User: What chemical problem does this site on an iguanian cystatin domain-containing protein pose for an antibody Fv?

Target: MALFRQQSFLFLSWALLVLAAAEEVSQPGFVGGWRDRSVSDPEVMKAAAFAVQAYNEASNSRMYFKGQRILEAKSQVVAGIKYSLTVEMVSTMCEKKGGSGLEKVDLDHCKMPPEGEQKKQVCNFQVWSRPWLQDTQLLHMSCSEMTS

Starting design: VH: EVQLQESGPSLVKPSQTLSLTCSVTGDSVTSDLWSWIRKFPGNKLEYMGYIAFKGLTAYHPSLKSRISITRDTSKNQYYLQLNSVTTEDTATYYCARGEFDYWGQGTSVTVSS VL: DIVLTQSPATLSVTPGDSVSLSCRASQSVKDYLHWYQQKSHESPRLLIKYGSERVSGIPSRFSGSGSGTDFTLSINSVETEDFGMYFCQQLLGEHYTFGGGTKLEIK

In silico complex, binder last:
């Protein structure tokens, strides 16, 4: 998927050493009942793509945004899977036809403005997926503008 | 701290409707998935169904014709209705959060013929 | 429905013994399996999530292993407060099912 970048392998190996050292004192992998997920996991990437589509449908921007990378991903099993996703969003040069963002657009082929003209946001999404029903819903979206 | 508590009758006659309430504190019934589970005599557990985000429900297929799960967001409560009960519905009924990290204490219901 | 078969049905032990409880699924549930303890007149208590992940506050003598179809809950050096029922639950999809339970009792 050209939409998202794979994170560095070196970062994961250091984190694993820290977790092993603390095994006796703390519970691994769960904060508030959330399970850490790899940002390169295909299911995570699919949930993020859905969230990006929902962002564009709700946004008043004349231009489509795409998810430049997933910064953090977590999940819970709640009759399906609920994802908590932190995604860096960036503006593209693809214009919304009719201003709605309902049309299906291949964001990977959208040209990017020059770096100094890009609008960036960090968005937190919660997405609930029941893939056996082909049902995915956006439960929460909160975005903050990034300062460059 | 999240707390759940079941309430309702302990005795119901066959063919009547069993109605139970789960009162939730420390979390919102609109922000999570909320379940009903029952334990039969003999320690058999059955997942009955849930009410979830935006009021969506799903039920165990064996109960689908008789069960209804609803909520009242202003009271922060959700409810179980089970129609046309028989003695086979005698069980301890639990409410639980969708992650199953918090359960109510359970309420014993006897269906007496 | 996915059937979970727990064995043995009853396990009689002396405090200090180490035990293993089995849960076998009729088809793969990946790692979507939780373990619970339930003592008399109490609600279920979540012990282990996702086959092996111990819940905060659960003593380290409890551990879980396995994936797919075969799962094990281990209790190293059983204590008197550990006696009661133990259930496994699969969480694949939304049609959750529970095992029939293992009763851990004092010999």

Expert: The binder must cover a greasy patch while satisfying the charges around it. Target V77, V78 and A79 offer small nonpolar side chains and exposed backbone, W128 and W132 add aromatic surface, and R35, E43 and R130 are charged. All structures and binding changes here are computed, not measured. Numbering is sequential along each chain, and the starting design is the first reference.

User: Does heavy-chain L33→F + light-chain D31→Y improve binding?

Expert: No, predicted binding is worse. Heavy-chain L33 rests on target V78 and A79, and light-chain D31 forms a salt bridge with target R35. The variant cannot be placed reliably. Phenylalanine may crowd the loop, and tyrosine gives up the charge pairing, but either could be responsible.

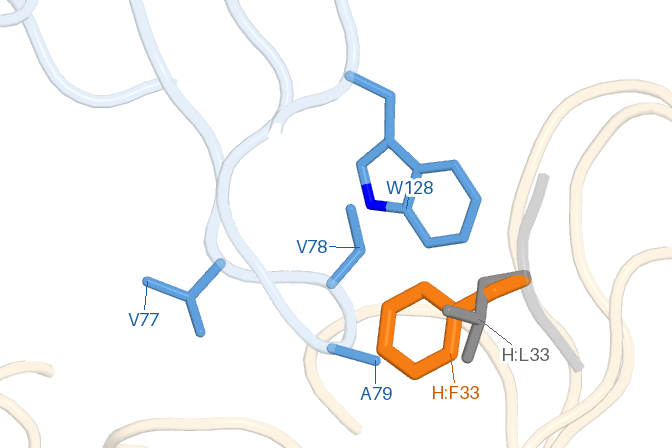
Heavy-chain L33→F near target V78 and A79, with the old side chain gray, the new one orange and target residues blue. Dashes in these pictures mark polar contacts in a single prediction; a bond that most other predictions lack is treated as absent in the text.

User: Compared with the reference, does light-chain Y32→F + E94→P bind better?

Expert: No, predicted binding declines. Light-chain Y32 lies against target V77, while light-chain E94 touches target A79 and W132 and pairs with R130. The new pose is uncertain, but the substitutions remove a hydroxyl and a charge, and proline may also distort CDR-L3.

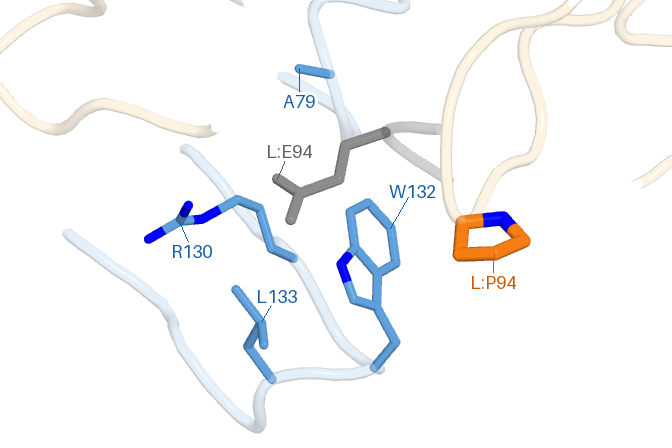
Light-chain E94→P near target A79, R130 and W132.

User: Suppose heavy-chain D32→R + L33→K were present. Would this be a poorer binder?

Expert: Yes, it is predicted to be poorer. Heavy-chain D32 only grazes target V78, whereas L33 beside it covers target V78 and A79. No dependable pose emerges. Placing positive charges against this nonpolar loop plausibly costs hydration without offering them a partner.

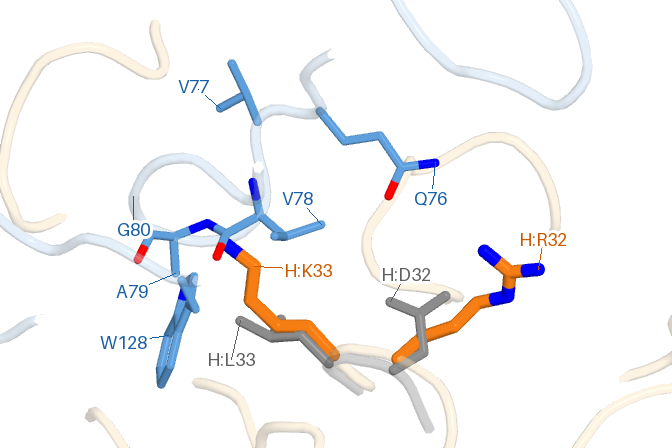
Heavy-chain D32→R + L33→K near target Q76, V78 and A79.

User: Is heavy-chain F100→D enhancing, neutral or detrimental for affinity?

Expert: Detrimental, by prediction. This CDR-H3 phenylalanine makes no lasting contact with the target, and the aspartate version has no clear pose, so the contacts leave the decline unexplained.

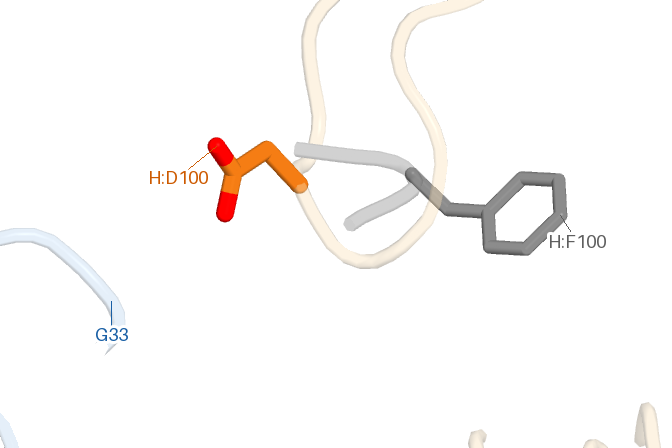
Heavy-chain F100→D near target G33.

User: Could heavy-chain Y50→V cost the binder some grip?

Expert: Yes, the modelled grip loosens. This CDR-H2 tyrosine lies against target A79 and W128 and hydrogen-bonds to R130. The variant's placement is unresolved, but valine is probably too short to span that surface, and it has no hydroxyl.

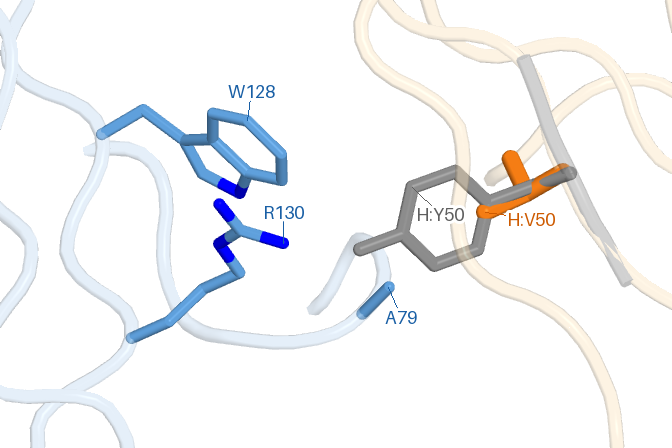
Heavy-chain Y50→V near target A79, W128 and R130.

User: Does heavy-chain Y50→L + K54→G improve binding?

Expert: No, it is expected to weaken binding, and the pose is again uncertain. Leucine, like valine, lacks the tyrosine's ring and hydroxyl. Heavy-chain K54 only brushes target Q137 and L138, though glycine could make CDR-H2 floppier. Neither substitution can be blamed alone.

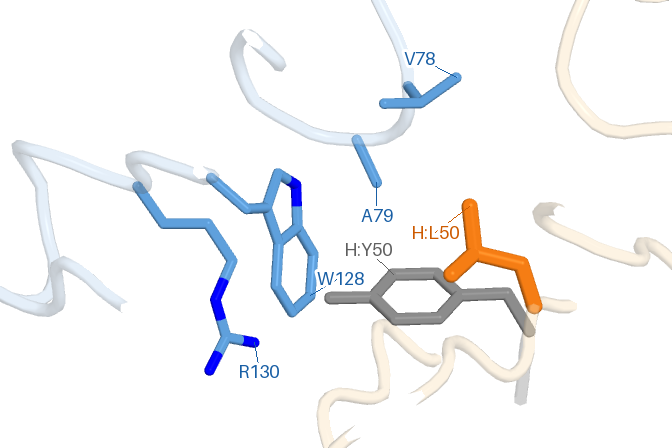
Heavy-chain Y50→L near target A79, W128 and R130.

User: Against the reference, does heavy-chain A52→N bind better?

Expert: Yes, predicted binding improves. The alanine touches target W128, whereas asparagine hydrogen-bonds to the backbone of target V78. Its short amide seems well suited to reaching a polar group within a greasy loop.

The pose also shifts. Heavy-chain K54 and L56 settle onto target W128, and light-chain K30 forms a salt bridge with target E43. Heavy-chain Y50 loses its hydrogen bond to target R130, and heavy-chain E99 stops packing against target Q76 and V78. The gain may reflect this whole rearrangement, and the design becomes the reference.

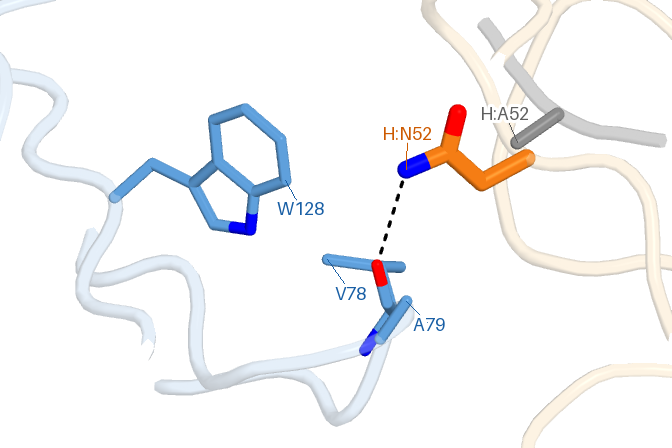
Heavy-chain A52→N near target V78, A79 and W128.

User: Suppose it also carried heavy-chain N52→S + light-chain L92→V. Would it bind more poorly?

Expert: Yes, far more poorly in the prediction, with no trustworthy pose. Serine may be too short to keep the asparagine's bond to the target V78 backbone. Light-chain L92 only skims target I81, P131 and W132, but an effect of valine cannot be excluded.

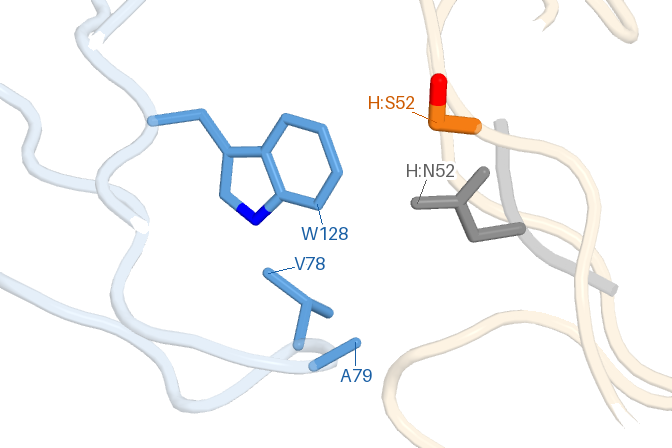
Heavy-chain N52→S near target V78, A79 and W128.

User: How would you classify light-chain Y32→T + E53→D: enhancing, neutral or detrimental?

Expert: Strongly detrimental to computed affinity. Light-chain Y32 now hydrogen-bonds to target E43 and lies against E43, V77 and I81, while light-chain E53 pairs with target R35. The variant's pose is unclear. Both replacements are shorter, so they may fall short of these partners, even though aspartate keeps the charge.

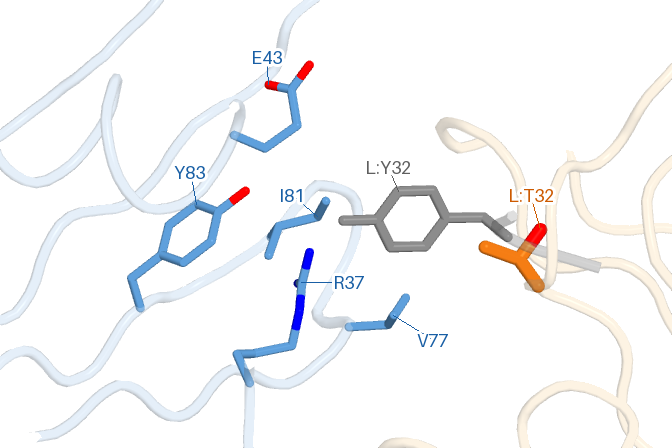
Light-chain Y32→T near target E43, V77 and I81.

User: Could heavy-chain L56→I + F100→D loosen the grip?

Expert: No, the predicted grip tightens. Isoleucine, similarly nonpolar, keeps the leucine's contact with target W128, and heavy-chain N52 gains packing against target A79. Heavy-chain position 100 has no persistent target contact before or after. Since F100→D alone hurts the starting design, its effect may depend on the pose, or isoleucine may outweigh it. Both substitutions join the reference.

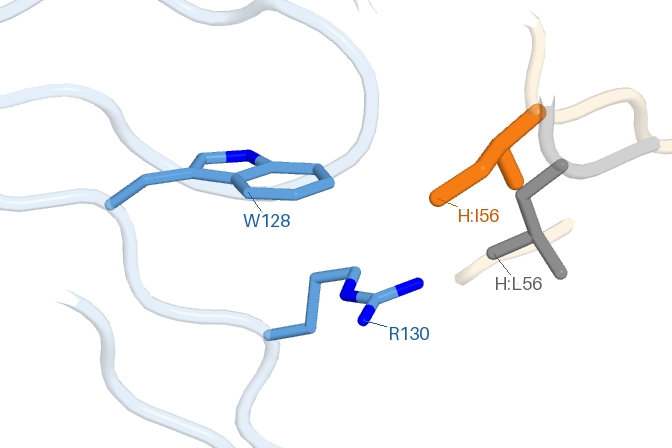
Heavy-chain L56→I near target W128 and R130.

User: Does light-chain K30→E + E94→A improve binding?

Expert: No, predicted binding is much worse. Light-chain K30 pairs with target E43, whereas glutamate there makes no stable contact. Light-chain Y32 also trades its hydrogen bond to target E43 for one to R37. Light-chain A94 still touches target W132, as the glutamate does. Repulsion from target E43 is the likelier cause, although the substitutions are not tested separately.

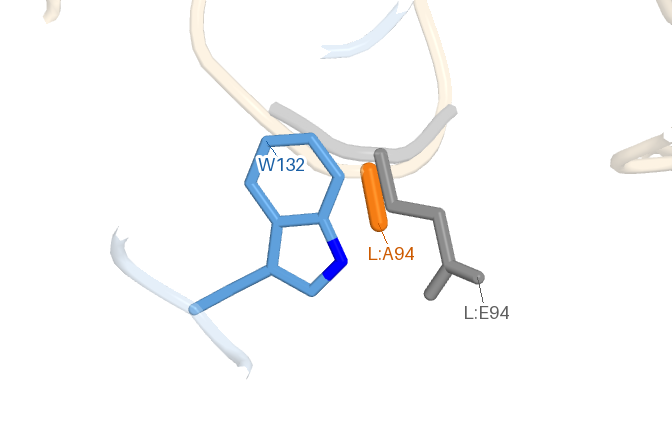
Light-chain E94→A beside target W132.

User: Compared with the reference, does heavy-chain N52→K + light-chain L92→R bind better?

Expert: No, computed binding falls sharply, and the binder cannot be confidently positioned. Heavy-chain N52 bonds to the target V78 backbone and touches A79, a fit that long, charged lysine probably cannot reproduce. Light-chain L92 scarcely meets target W132, and arginine adds a charge near that nonpolar surface. Either could contribute.

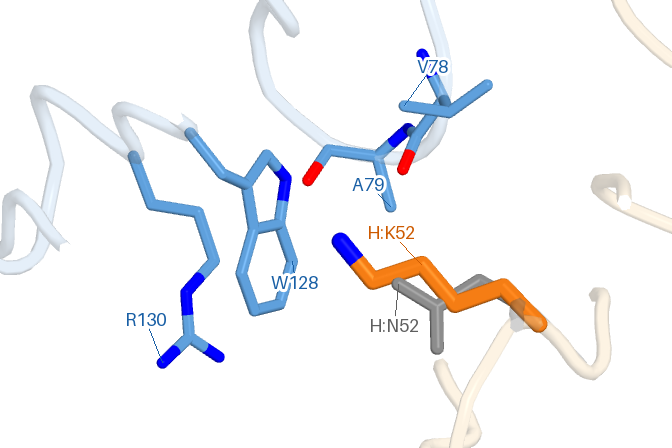
Heavy-chain N52→K near target V78, A79 and W128.

User: Suppose heavy-chain F53→I + light-chain L92→E were present. Would binding suffer?

Expert: Yes, the predicted loss is large. Heavy-chain F53 spreads across target V78, W128 and L139, a surface that smaller, branched isoleucine may cover poorly. Glutamate replaces the leucine's glancing contact near target W132 with a charge. Without a reliable pose, both explanations remain tentative.

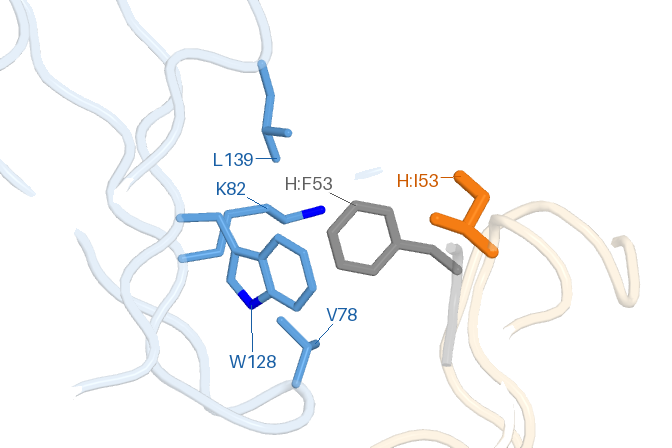
Heavy-chain F53→I near target V78, W128 and L139.

User: Is heavy-chain D32→N + light-chain L92→Y enhancing, neutral or detrimental?

Expert: Enhancing, as modelled. Heavy-chain N32 only brushes target G32, Q76 and V78, just as the aspartate does. Light-chain Y92 packs against target P131, where leucine merely grazes W132. Aromatic rings sit well on proline, which may explain the gain, though removing the aspartate's charge could also help. Both substitutions are kept.

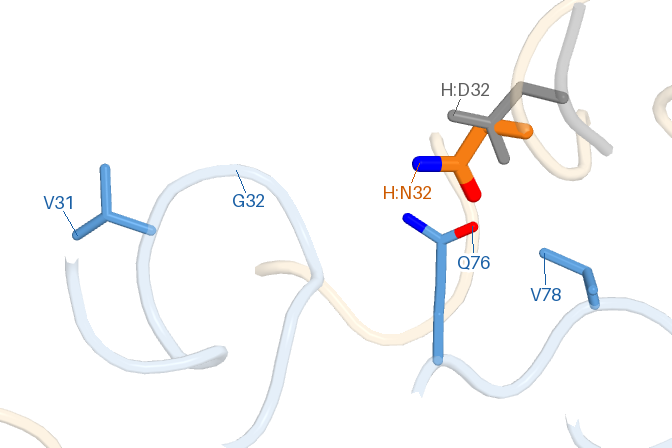
Heavy-chain D32→N near target G32, Q76 and V78.

User: Which design is best overall, and what does this target want?

Expert: The best carries heavy-chain D32→N + A52→N + L56→I + F100→D and light-chain L92→Y. It is predicted to bind far better than the start, with moderate confidence in its interface.

Final design: VH: EVQLQESGPSLVKPSQTLSLTCSVTGDSVTSNLWSWIRKFPGNKLEYMGYINFKGITAYHPSLKSRISITRDTSKNQYYLQLNSVTTEDTATYYCARGEDDYWGQGTSVTVSS VL: DIVLTQSPATLSVTPGDSVSLSCRASQSVKDYLHWYQQKSHESPRLLIKYGSERVSGIPSRFSGSGSGTDFTLSINSVETEDFGMYFCQQLYGEHYTFGGGTKLEIK

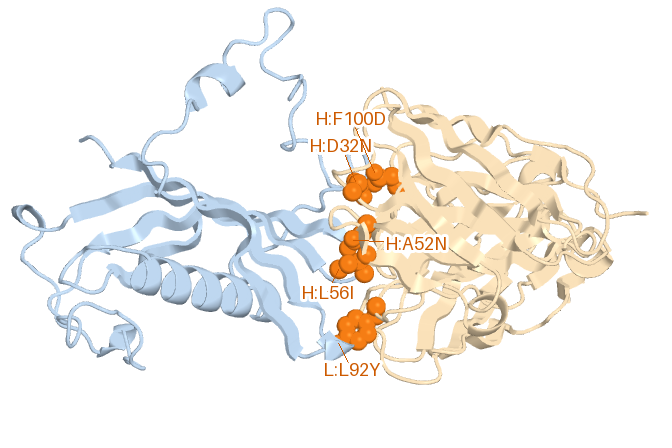
The final complex, with the target pale blue, the binder pale orange and side chains that differ from the start as orange spheres.

The predictions favor surrounding target V77, V78 and A79 with nonpolar side chains while hydrogen-bonding to their backbone. Heavy-chain L33 and light-chain L91 supply packing, and heavy-chain E99, heavy-chain N52 and light-chain Y96 supply the bonds. In this final model, heavy-chain D100 also reaches the target G33 backbone.

Aromatic rings suit heavy-chain 50 and 53 and light-chain 32 and 92, and nonpolar heavy-chain I56 suits target W128. At the rim, the predictions favor complementary charges: light-chain K30 for target E43, and light-chain D31 and E53 for target R35.

They argue against replacing the contacting aromatics with smaller side chains, exchanging heavy-chain N52, reversing the charge facing target E43, or putting charges at heavy-chain 33 or light-chain 92. Most of these cautions rest on paired substitutions, and the clearest individual evidence is for tyrosine at heavy-chain 50 and asparagine at heavy-chain 52.